Fitting a helical minibinder to an N-acetyltransferase surface

A surface that mixes exposed charges with hydrophobic side chains poses a double problem. A binder must cover the nonpolar patches without stranding the charged groups beside them, which give up water only at a cost. The site here, on an N-acetyltransferase domain-containing protein from Pseudomonadota, was of this kind, with several arginines lying among aromatic and small aliphatic residues. Nothing was measured experimentally; all structures and binding effects were computational predictions.

Target sequence: MPLPSLQIRDATEPDIPAIQAIYAHHVLHGTATFEEIPPDEAGMKRRLRTLQEASLPFLVAELDGMVRGYCYANFYHTRSAYRYTLEDTVYLEEGWRGRGLGKALLSALLERCEAGGWRQMVALIGDSTNAGSIGLHRSLGFRQIGILEKVGLKFGQWHDVVMMQKNLGKGSSDTP

Starting binder, 67 residues: DDDERSLLARILYRAFRRALRRARREGRNDFEEIIRDFFDGFDFNDDEAYEEYGEDFRRIWRRVQRQ

Folding the sequences together gives this model.
């Protein structure tokens, strides 16, 4: 029985301090994001509100009453031809990997996006050594498309981005 | 415009109208900052979205102000 009190739910504004703390850790200490200065709580709150206002999912993993991870989907690109294509974001609190939280979050996110009529999900995973995120996405049916080599400079080193993709719902089999 | 541009515009239009109503409840009337905050909330890391949709949203703002 892995994680008997785990709840995946919509994020709300009281979750912002935990969400911000999780993201800030990864901004300051990892390469899963190429941001170098973490947004403050106000910035993260704007992100939550704006995605919710667009009816895009923003979810948290709550375990024993504590938020231990989050995920959301955003538009992949602003050009109108990309309008059915989203990009996922998944982050876990440091020390909470390997317990099924990432899979629960990403699985729920994919379900919500399929129900919303979206057709493609893209993941841009920094860095190519992030076997955990790559494995997570592969386990949920993402295909690796390629690697953007050495496109991010962080901590004095150049880092790759691994590109992965999954069809949502009917994908490209028809036009909506 | 065609159906494809219309869909994304409709999604952003509804989200932006919600953002405008929130901004009005908060006493804000600084449209340029409201629209920049809106696109910043989508985590778009440049002004491209603002330039792509900003004039349509400015038109919406002017109509809302008259009602």
């Amino acid at each position: 029985m892995p994680l008997p009190s785990l709840q995946i739910r919509d994020a709300t504004e009281p979750d912002i301090p935990a969400i911000q703390a999780i993201y800030a850790h990864h901004v300051l200490h990892g390469t899963a994001t190429f941001e170098e200065i973490p947004p403050d709580e106000a910035g993260m709150k704007r992100r939550l509100r704006t995605l919710q206002e667009a009816s895009l999912p923003f979810l948290v993993a709550e375990l024993d009453g504590m938020v231990r991870g989050y995920c959301y989907a955003n538009f992949y690109h602003t050009r109108s031809a990309y309008r059915y294509t989203l990009e996922d974001t998944v982050y876990l609190e440091e020390g909470w990997r390997g317990r099924g939280l990432g899979k629960a979050l990403l699985s729920a996110l994919l379900e919500r996006c399929e129900a919303g009529g979206w057709r493609q999900m893209v993941a841009l995973i920094g860095d190519s050594t992030n076997a955990g995120s790559i494995g997570l996405h592969r386990s949920l049916g993402f295909r690796q498309i390629g690697i953007l080599e050495k496109v991010g400079l962080k901590f004095g080193q150049w880092h790759d981005v691994v590109m992965m993709q999954k069809n949502l719902g009917k994908g490209s089999s028809d036009t909506p | 415009d065609d159906d494809e541009r219309s869909l994304l515009a409709r999604i952003l239009y509804r989200a932006f109208r919600r953002a405008l109503r929130r901004a009005r409840r908060e006493g804000r009337n600084d449209f340029e900052e409201i629209i920049r905050d809106f696109f910043d909330g989508f985590d778009f890391n440049d002004d491209e979205a603002y330039e792509e949709y900003g004039e349509d949203f400015r038109r919406i703002w002017r109509r809302v102000q008259r009602q």

In the starting model, the binder's first helix laid I11 on target W118, L12 on target F75 and A15 on target E53 and A54. Its second helix set F42 among target T50, L51, A54 and F75, and its third reached the target loop at T78 and R79. Each round made one or more swaps in the running best, initially this starting binder.

In round 1, A15L/R18E was expected to weaken the complex, along with the accompanying swap E52M. No reliable pose emerged. Binder A15 had fitted against target E53 and A54, and binder R18 had hydrogen-bonded to the E53 backbone, while binder E52 only grazed the target. Crowding by leucine or repulsion between glutamates was plausible, but the swaps could not be separated.

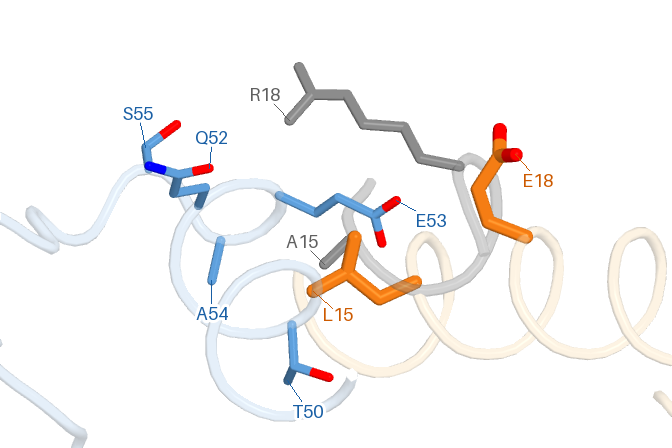
A15L and R18E near target E53, A54 and S55, with old side chains gray, new ones orange and target residues blue. In every panel, a dashed line is a polar contact in that particular model; the discussion ignores those that don't recur across predictions.

Round 2, D40E/E52R/D56R, was a predicted loss for binding and left the pose uncertain. Binder D40 had formed a salt bridge with target R46, binder E52 had lain near target R79, and binder D56 had no steady partner. Lengthening the acid could have disturbed the bridge, though no single cause was established.

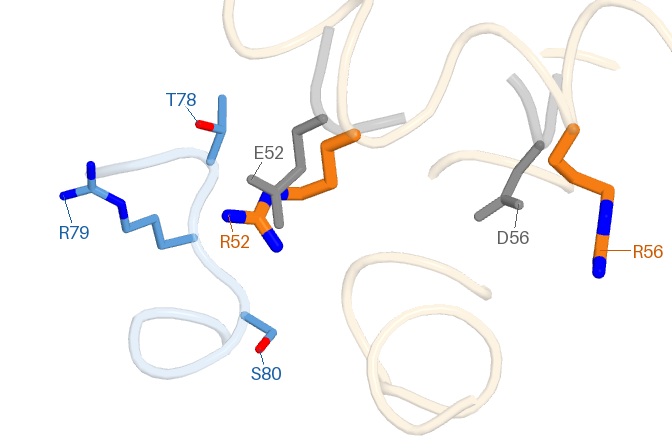
E52R and D56R near target T78, R79 and S80.

For F38E in round 3, the binding outlook was likely negative, and the variant could not be placed with confidence. Binder F38 had only brushed target T50, too little contact to explain the result. The ring may have supported the binder's own fold, a job for which a carboxylate is poorly suited.

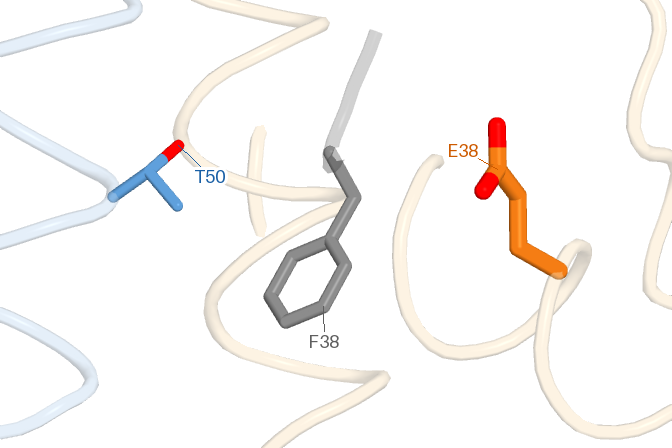
F38E beside target T50, with the variant laid onto the earlier pose.

Against the running best, L7E/R22Y/E48Y in round 4 was computed to be negative for binding, with no dependable pose. Binder L7 had scarcely touched target R83, but binder R22 and E48 had made salt bridges with target E53 and R79, respectively. Neutral tyrosines could preserve neither ion pair, which may have mattered.

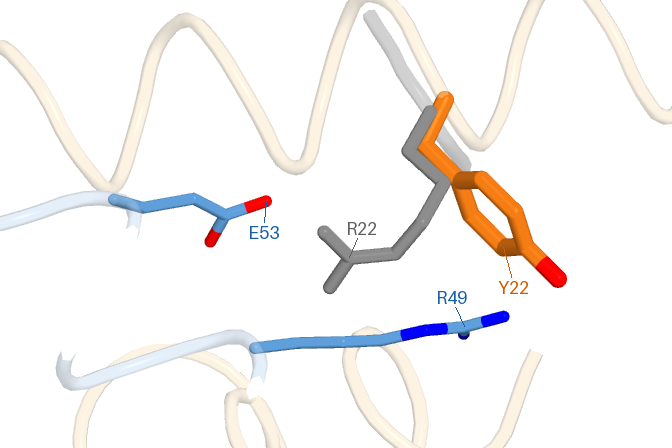
R22Y near target R49 and E53, with the variant laid onto the earlier pose.

In round 5, L12F/R18T/F42T was expected to weaken the complex, and its geometry was unresolved. All three swaps altered existing contacts. Binder L12 grew bulkier beside target F75, binder R18 lost its reach toward target E53, and binder F42 became a small polar residue, presumably less able to cover the patch around target L51 and F75.

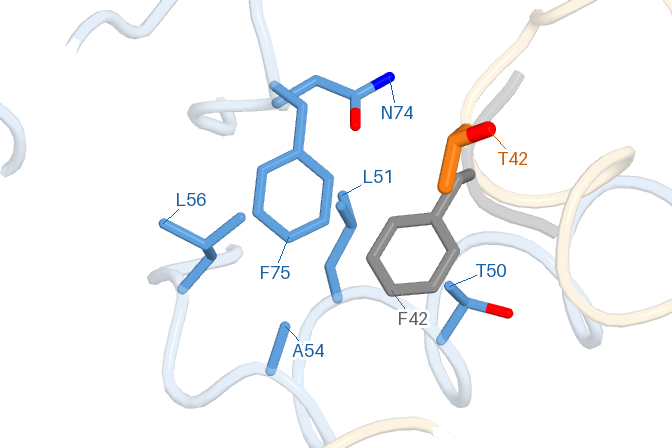
F42T among target T50, L51, A54, N74 and F75.

Round 6, E4Y/L7Y/G41Y, counted as a predicted loss and yielded no trustworthy pose. The original residues had made little or no steady contact. Binder G41, however, had sat close to target R46, R47 and T50, where there may have been no room for a ring.

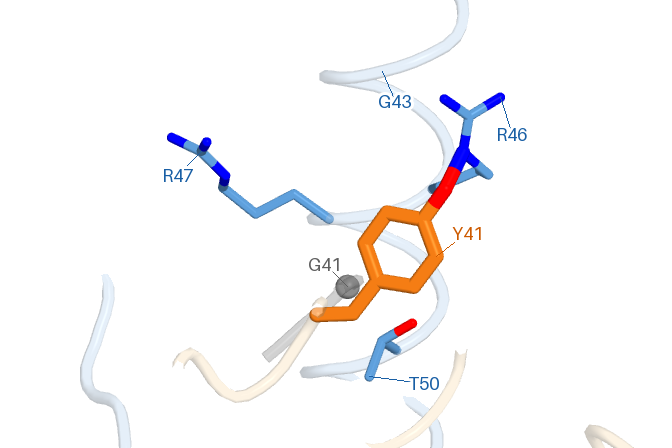
G41Y near target R46, R47 and T50.

The binding outlook for A49T in round 7 was likely negative, and the placement was again uncertain. Binder A49 had just grazed target T78, so contacts explained little. Threonine branches at its beta carbon and generally suits a helix less well than alanine, which offered one possible reason.

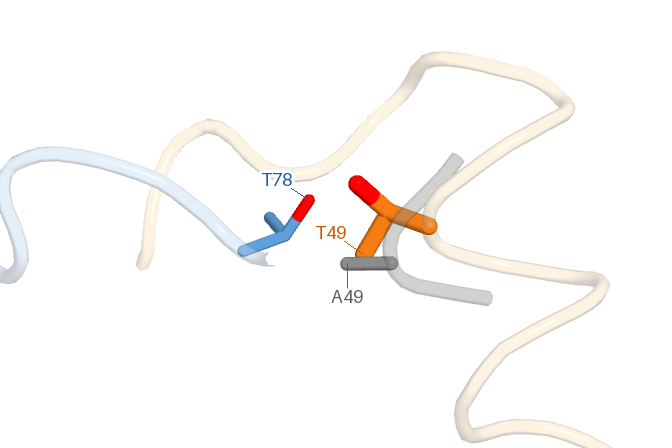
A49T beside target T78.

In round 8, R18W was computed to bind less well than the running best, with no settled pose. Binder R18 had rested on target E53 and donated a hydrogen bond to its backbone. A rigid, neutral indole was probably a poor substitute for a flexible cation beside that acid.

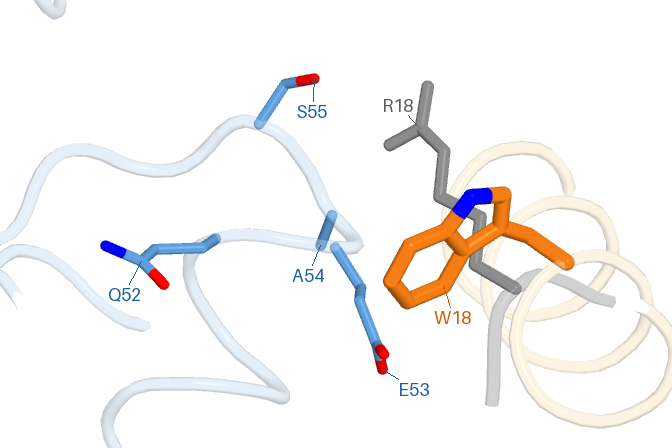
R18W near target E53 and S55, with the variant laid onto the earlier pose.

In round 9, L7E was expected to strengthen the complex, and it became the running best. Where leucine had merely skimmed target R83, glutamate lay against target Y84 and hydrogen-bonded to it. Elsewhere, binder N45 gained a backbone hydrogen bond with target T78, and binder E51 a salt bridge with target R79. This edge seemed to reward a polar partner, and the result cast suspicion on the two tyrosines that had accompanied L7E in round 4.

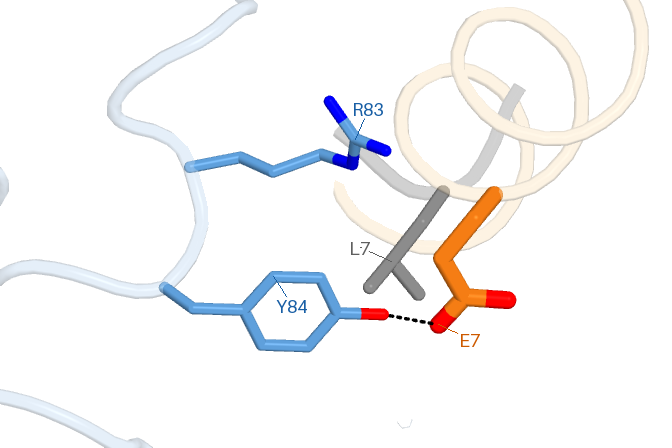
L7E near target R83 and Y84.

Round 10, D40E/F42L/E52R, was a predicted loss, without a credible pose. In the running best, binder E52 now formed a salt bridge with target R79 and a hydrogen bond with target S80, and arginine reversed its charge. Binder F42 gave up its ring on the hydrophobic patch, while binder D40 had only lightly touched target R46 and R47. The blame could not be apportioned.

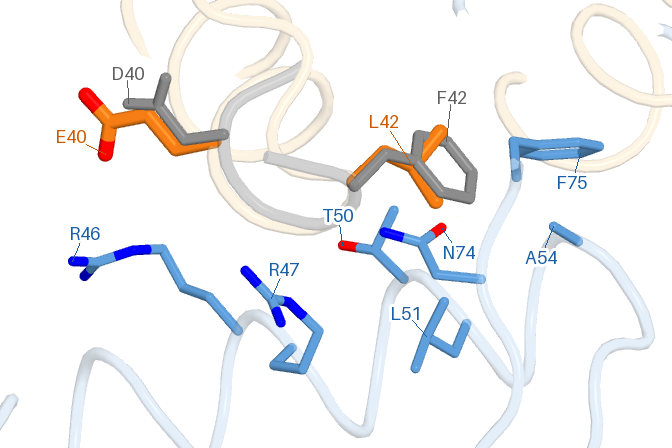
F42L and D40E near target R46, R47, T50, L51 and F75.

For E7R in round 11, the predicted outlook was strongly negative, and no reliable placement was found. The swap removed the binder glutamate that had bonded to target Y84 and put a positive charge near target R83. In this background, arginine apparently could not replace that interaction.

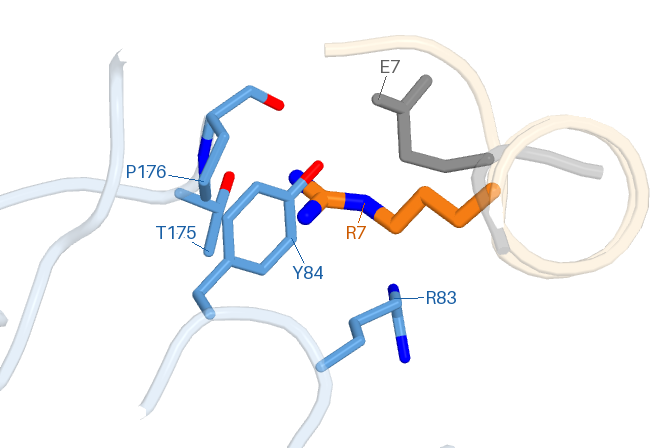
E7R near target R83, Y84 and P176, with the variant laid onto the earlier pose.

Round 12, E7R/R18K/E52R, was computed to be far worse for binding than the running best, and its pose was undetermined. It removed both binder glutamates that had engaged target Y84 and R79, and shortened binder R18, which had been hydrogen-bonded to target E53 and S55. The result resembled that of E7R alone.

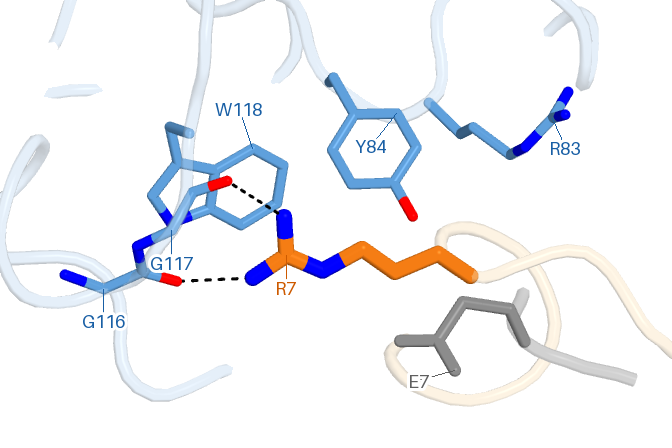
E7R near target R83, Y84, G116 and W118.

In round 13, E7R/F42L/E52R was expected to strengthen the complex, and all three swaps were carried forward. Binder R7 lay along target R83 and Y84 and donated hydrogen bonds to the backbone of R83 and G116. Binder L42 kept the contacts with target T50, L51 and F75 and the backbone bond with N74, but lost A54. Binder R52 rested on target T78 and R79 despite the like charge. Binder E4 gained hydrogen bonds with target R83 and Y84, and binder L8 reached target F75, while the bond from binder N45 to target T78 disappeared.

Each of these swaps had appeared in a losing variant. Together they may have let the helices settle differently, so the gain belonged to the combination.

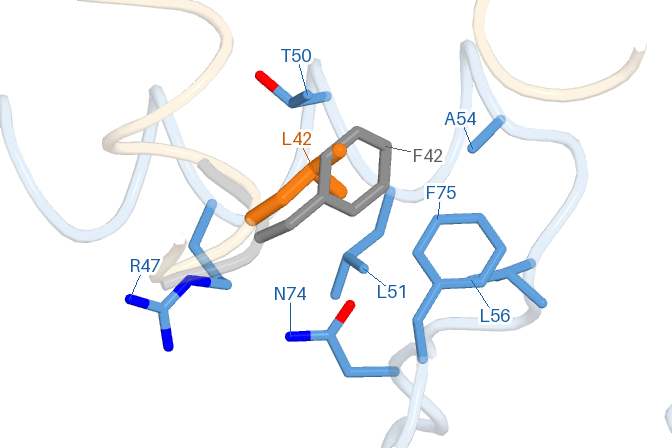
F42L among target T50, L51, A54, N74 and F75.

Round 14, F38D/L42N/R52H, was predicted to be a large loss, with no convincing pose. Binder F38 had by now settled on target T50, and binder L42 covered target T50, L51 and F75. Making both small and polar probably stripped away hydrophobic cover, although shortening binder R52 beside target T78 and R79 could also have contributed.

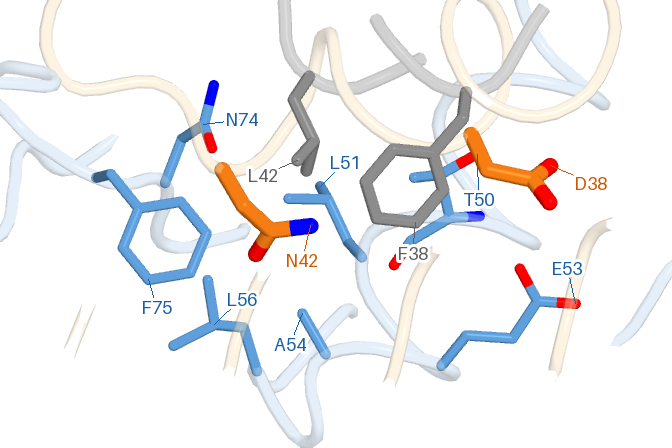
L42N and F38D near target T50, L51 and F75, with the variant laid onto the earlier pose.

The binding outlook for D46Y in round 15 was likely positive, and it joined the running best. Neither aspartate nor tyrosine at this position in the binder's third helix touched the target steadily, so contacts did not explain the gain.

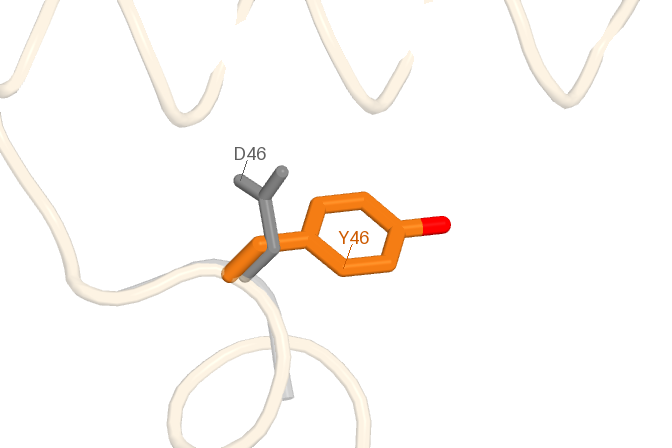
D46Y, with no target residue close enough to be drawn.

In round 16, R18K was computed to be about level with the running best, and arginine was retained. Lysine still lay against target E53 but lost the hydrogen bonds to the E53 backbone and to target S55. Set beside the tryptophan result, this suggested that a long, flexible cation mattered more than those particular bonds.

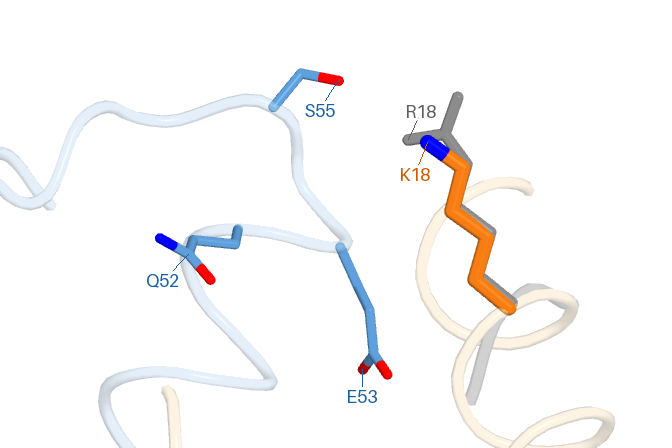
R18K near target Q52, E53 and S55.

In round 17, R5I/L8Q/F38W was expected to weaken the complex greatly. Binder I5 lost the contact that arginine had made with target R83. Binder L8 had spanned target F75, T78 and R83, whereas glutamine only brushed S80 and R83, and binder E4 lost its hydrogen bonds with target R83 and Y84. Binder W38 stayed on target T50 and added a hydrogen bond to E53, and binder E48 gained a salt bridge with target R79. These additions apparently could not offset the loosening of the first helix.

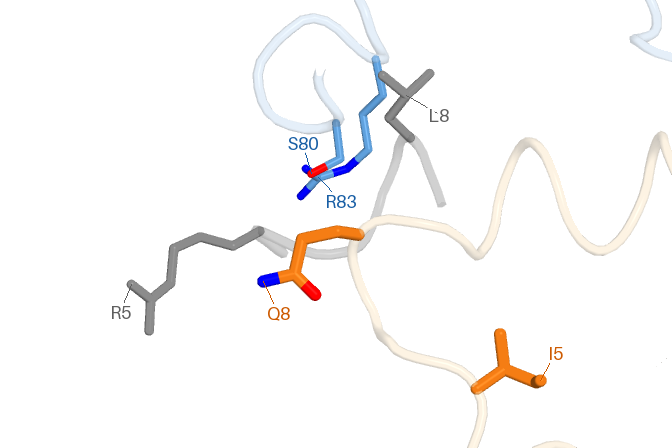
L8Q and R5I near target S80 and R83, with the old binder laid onto the new pose.

Round 18, D3E/N29T/N45D, was a predicted gain for binding and was kept. None of the three binder positions had a steady target contact before or after. The interface therefore offered no explanation, and no one swap could be credited.

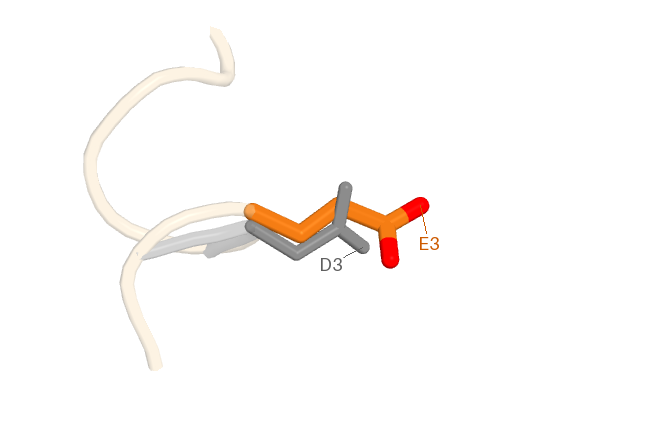
D3E, with no target residue close enough to be drawn.

That design was the overall best, differing from the start by D3E/L7R/N29T/F42L/N45D/D46Y/E52R. It was predicted to bind far better than the starting binder, and its interface was modelled with confidence.

Final binder: DDEERSRLARILYRAFRRALRRARREGRTDFEEIIRDFFDGLDFDYDEAYERYGEDFRRIWRRVQRQ

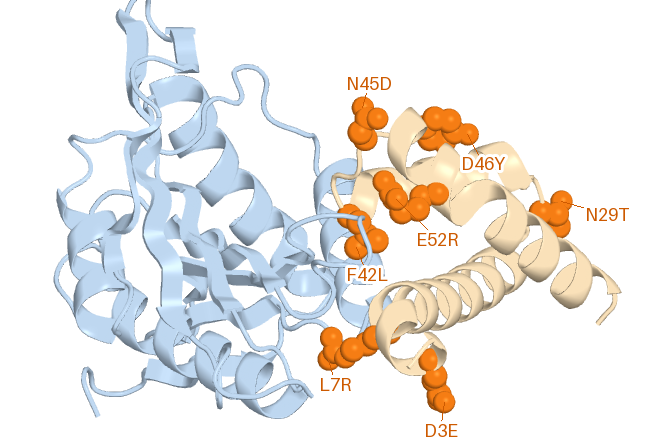
The final complex, with the target pale blue, the binder pale orange and side chains that differ from the start shown as orange spheres.

The predictions favored a hydrophobic center built around target F75. Binder L8, I11, L12, L42 and F44 all met that ring, with I11 also reaching target W118 and F38 covering target T50. Small residues occupied the close approaches: binder A15 against target E53 and A54, and binder G41 beside target R47.

Around that center, the favored side chains were mostly long and polar. Binder position 18 suited arginine or lysine beside target E53, and binder R22, E26 and D40 paired with target E53, R49 and R46, respectively. Binder E4, R5 and R7 engaged the target's R83 and Y84 edge, while binder E48, R52 and Y53 hydrogen-bonded to target T78. Arginine at position 7 was favored only in the company of L42 and R52.

The predictions argued against an acid at binder position 38, tryptophan at 18 and threonine at 49. Less directly, since those swaps came in groups, they discouraged polar residues at 8 and 42, bulk at 15 and 41, and tyrosines in place of the charges at 22 and 48.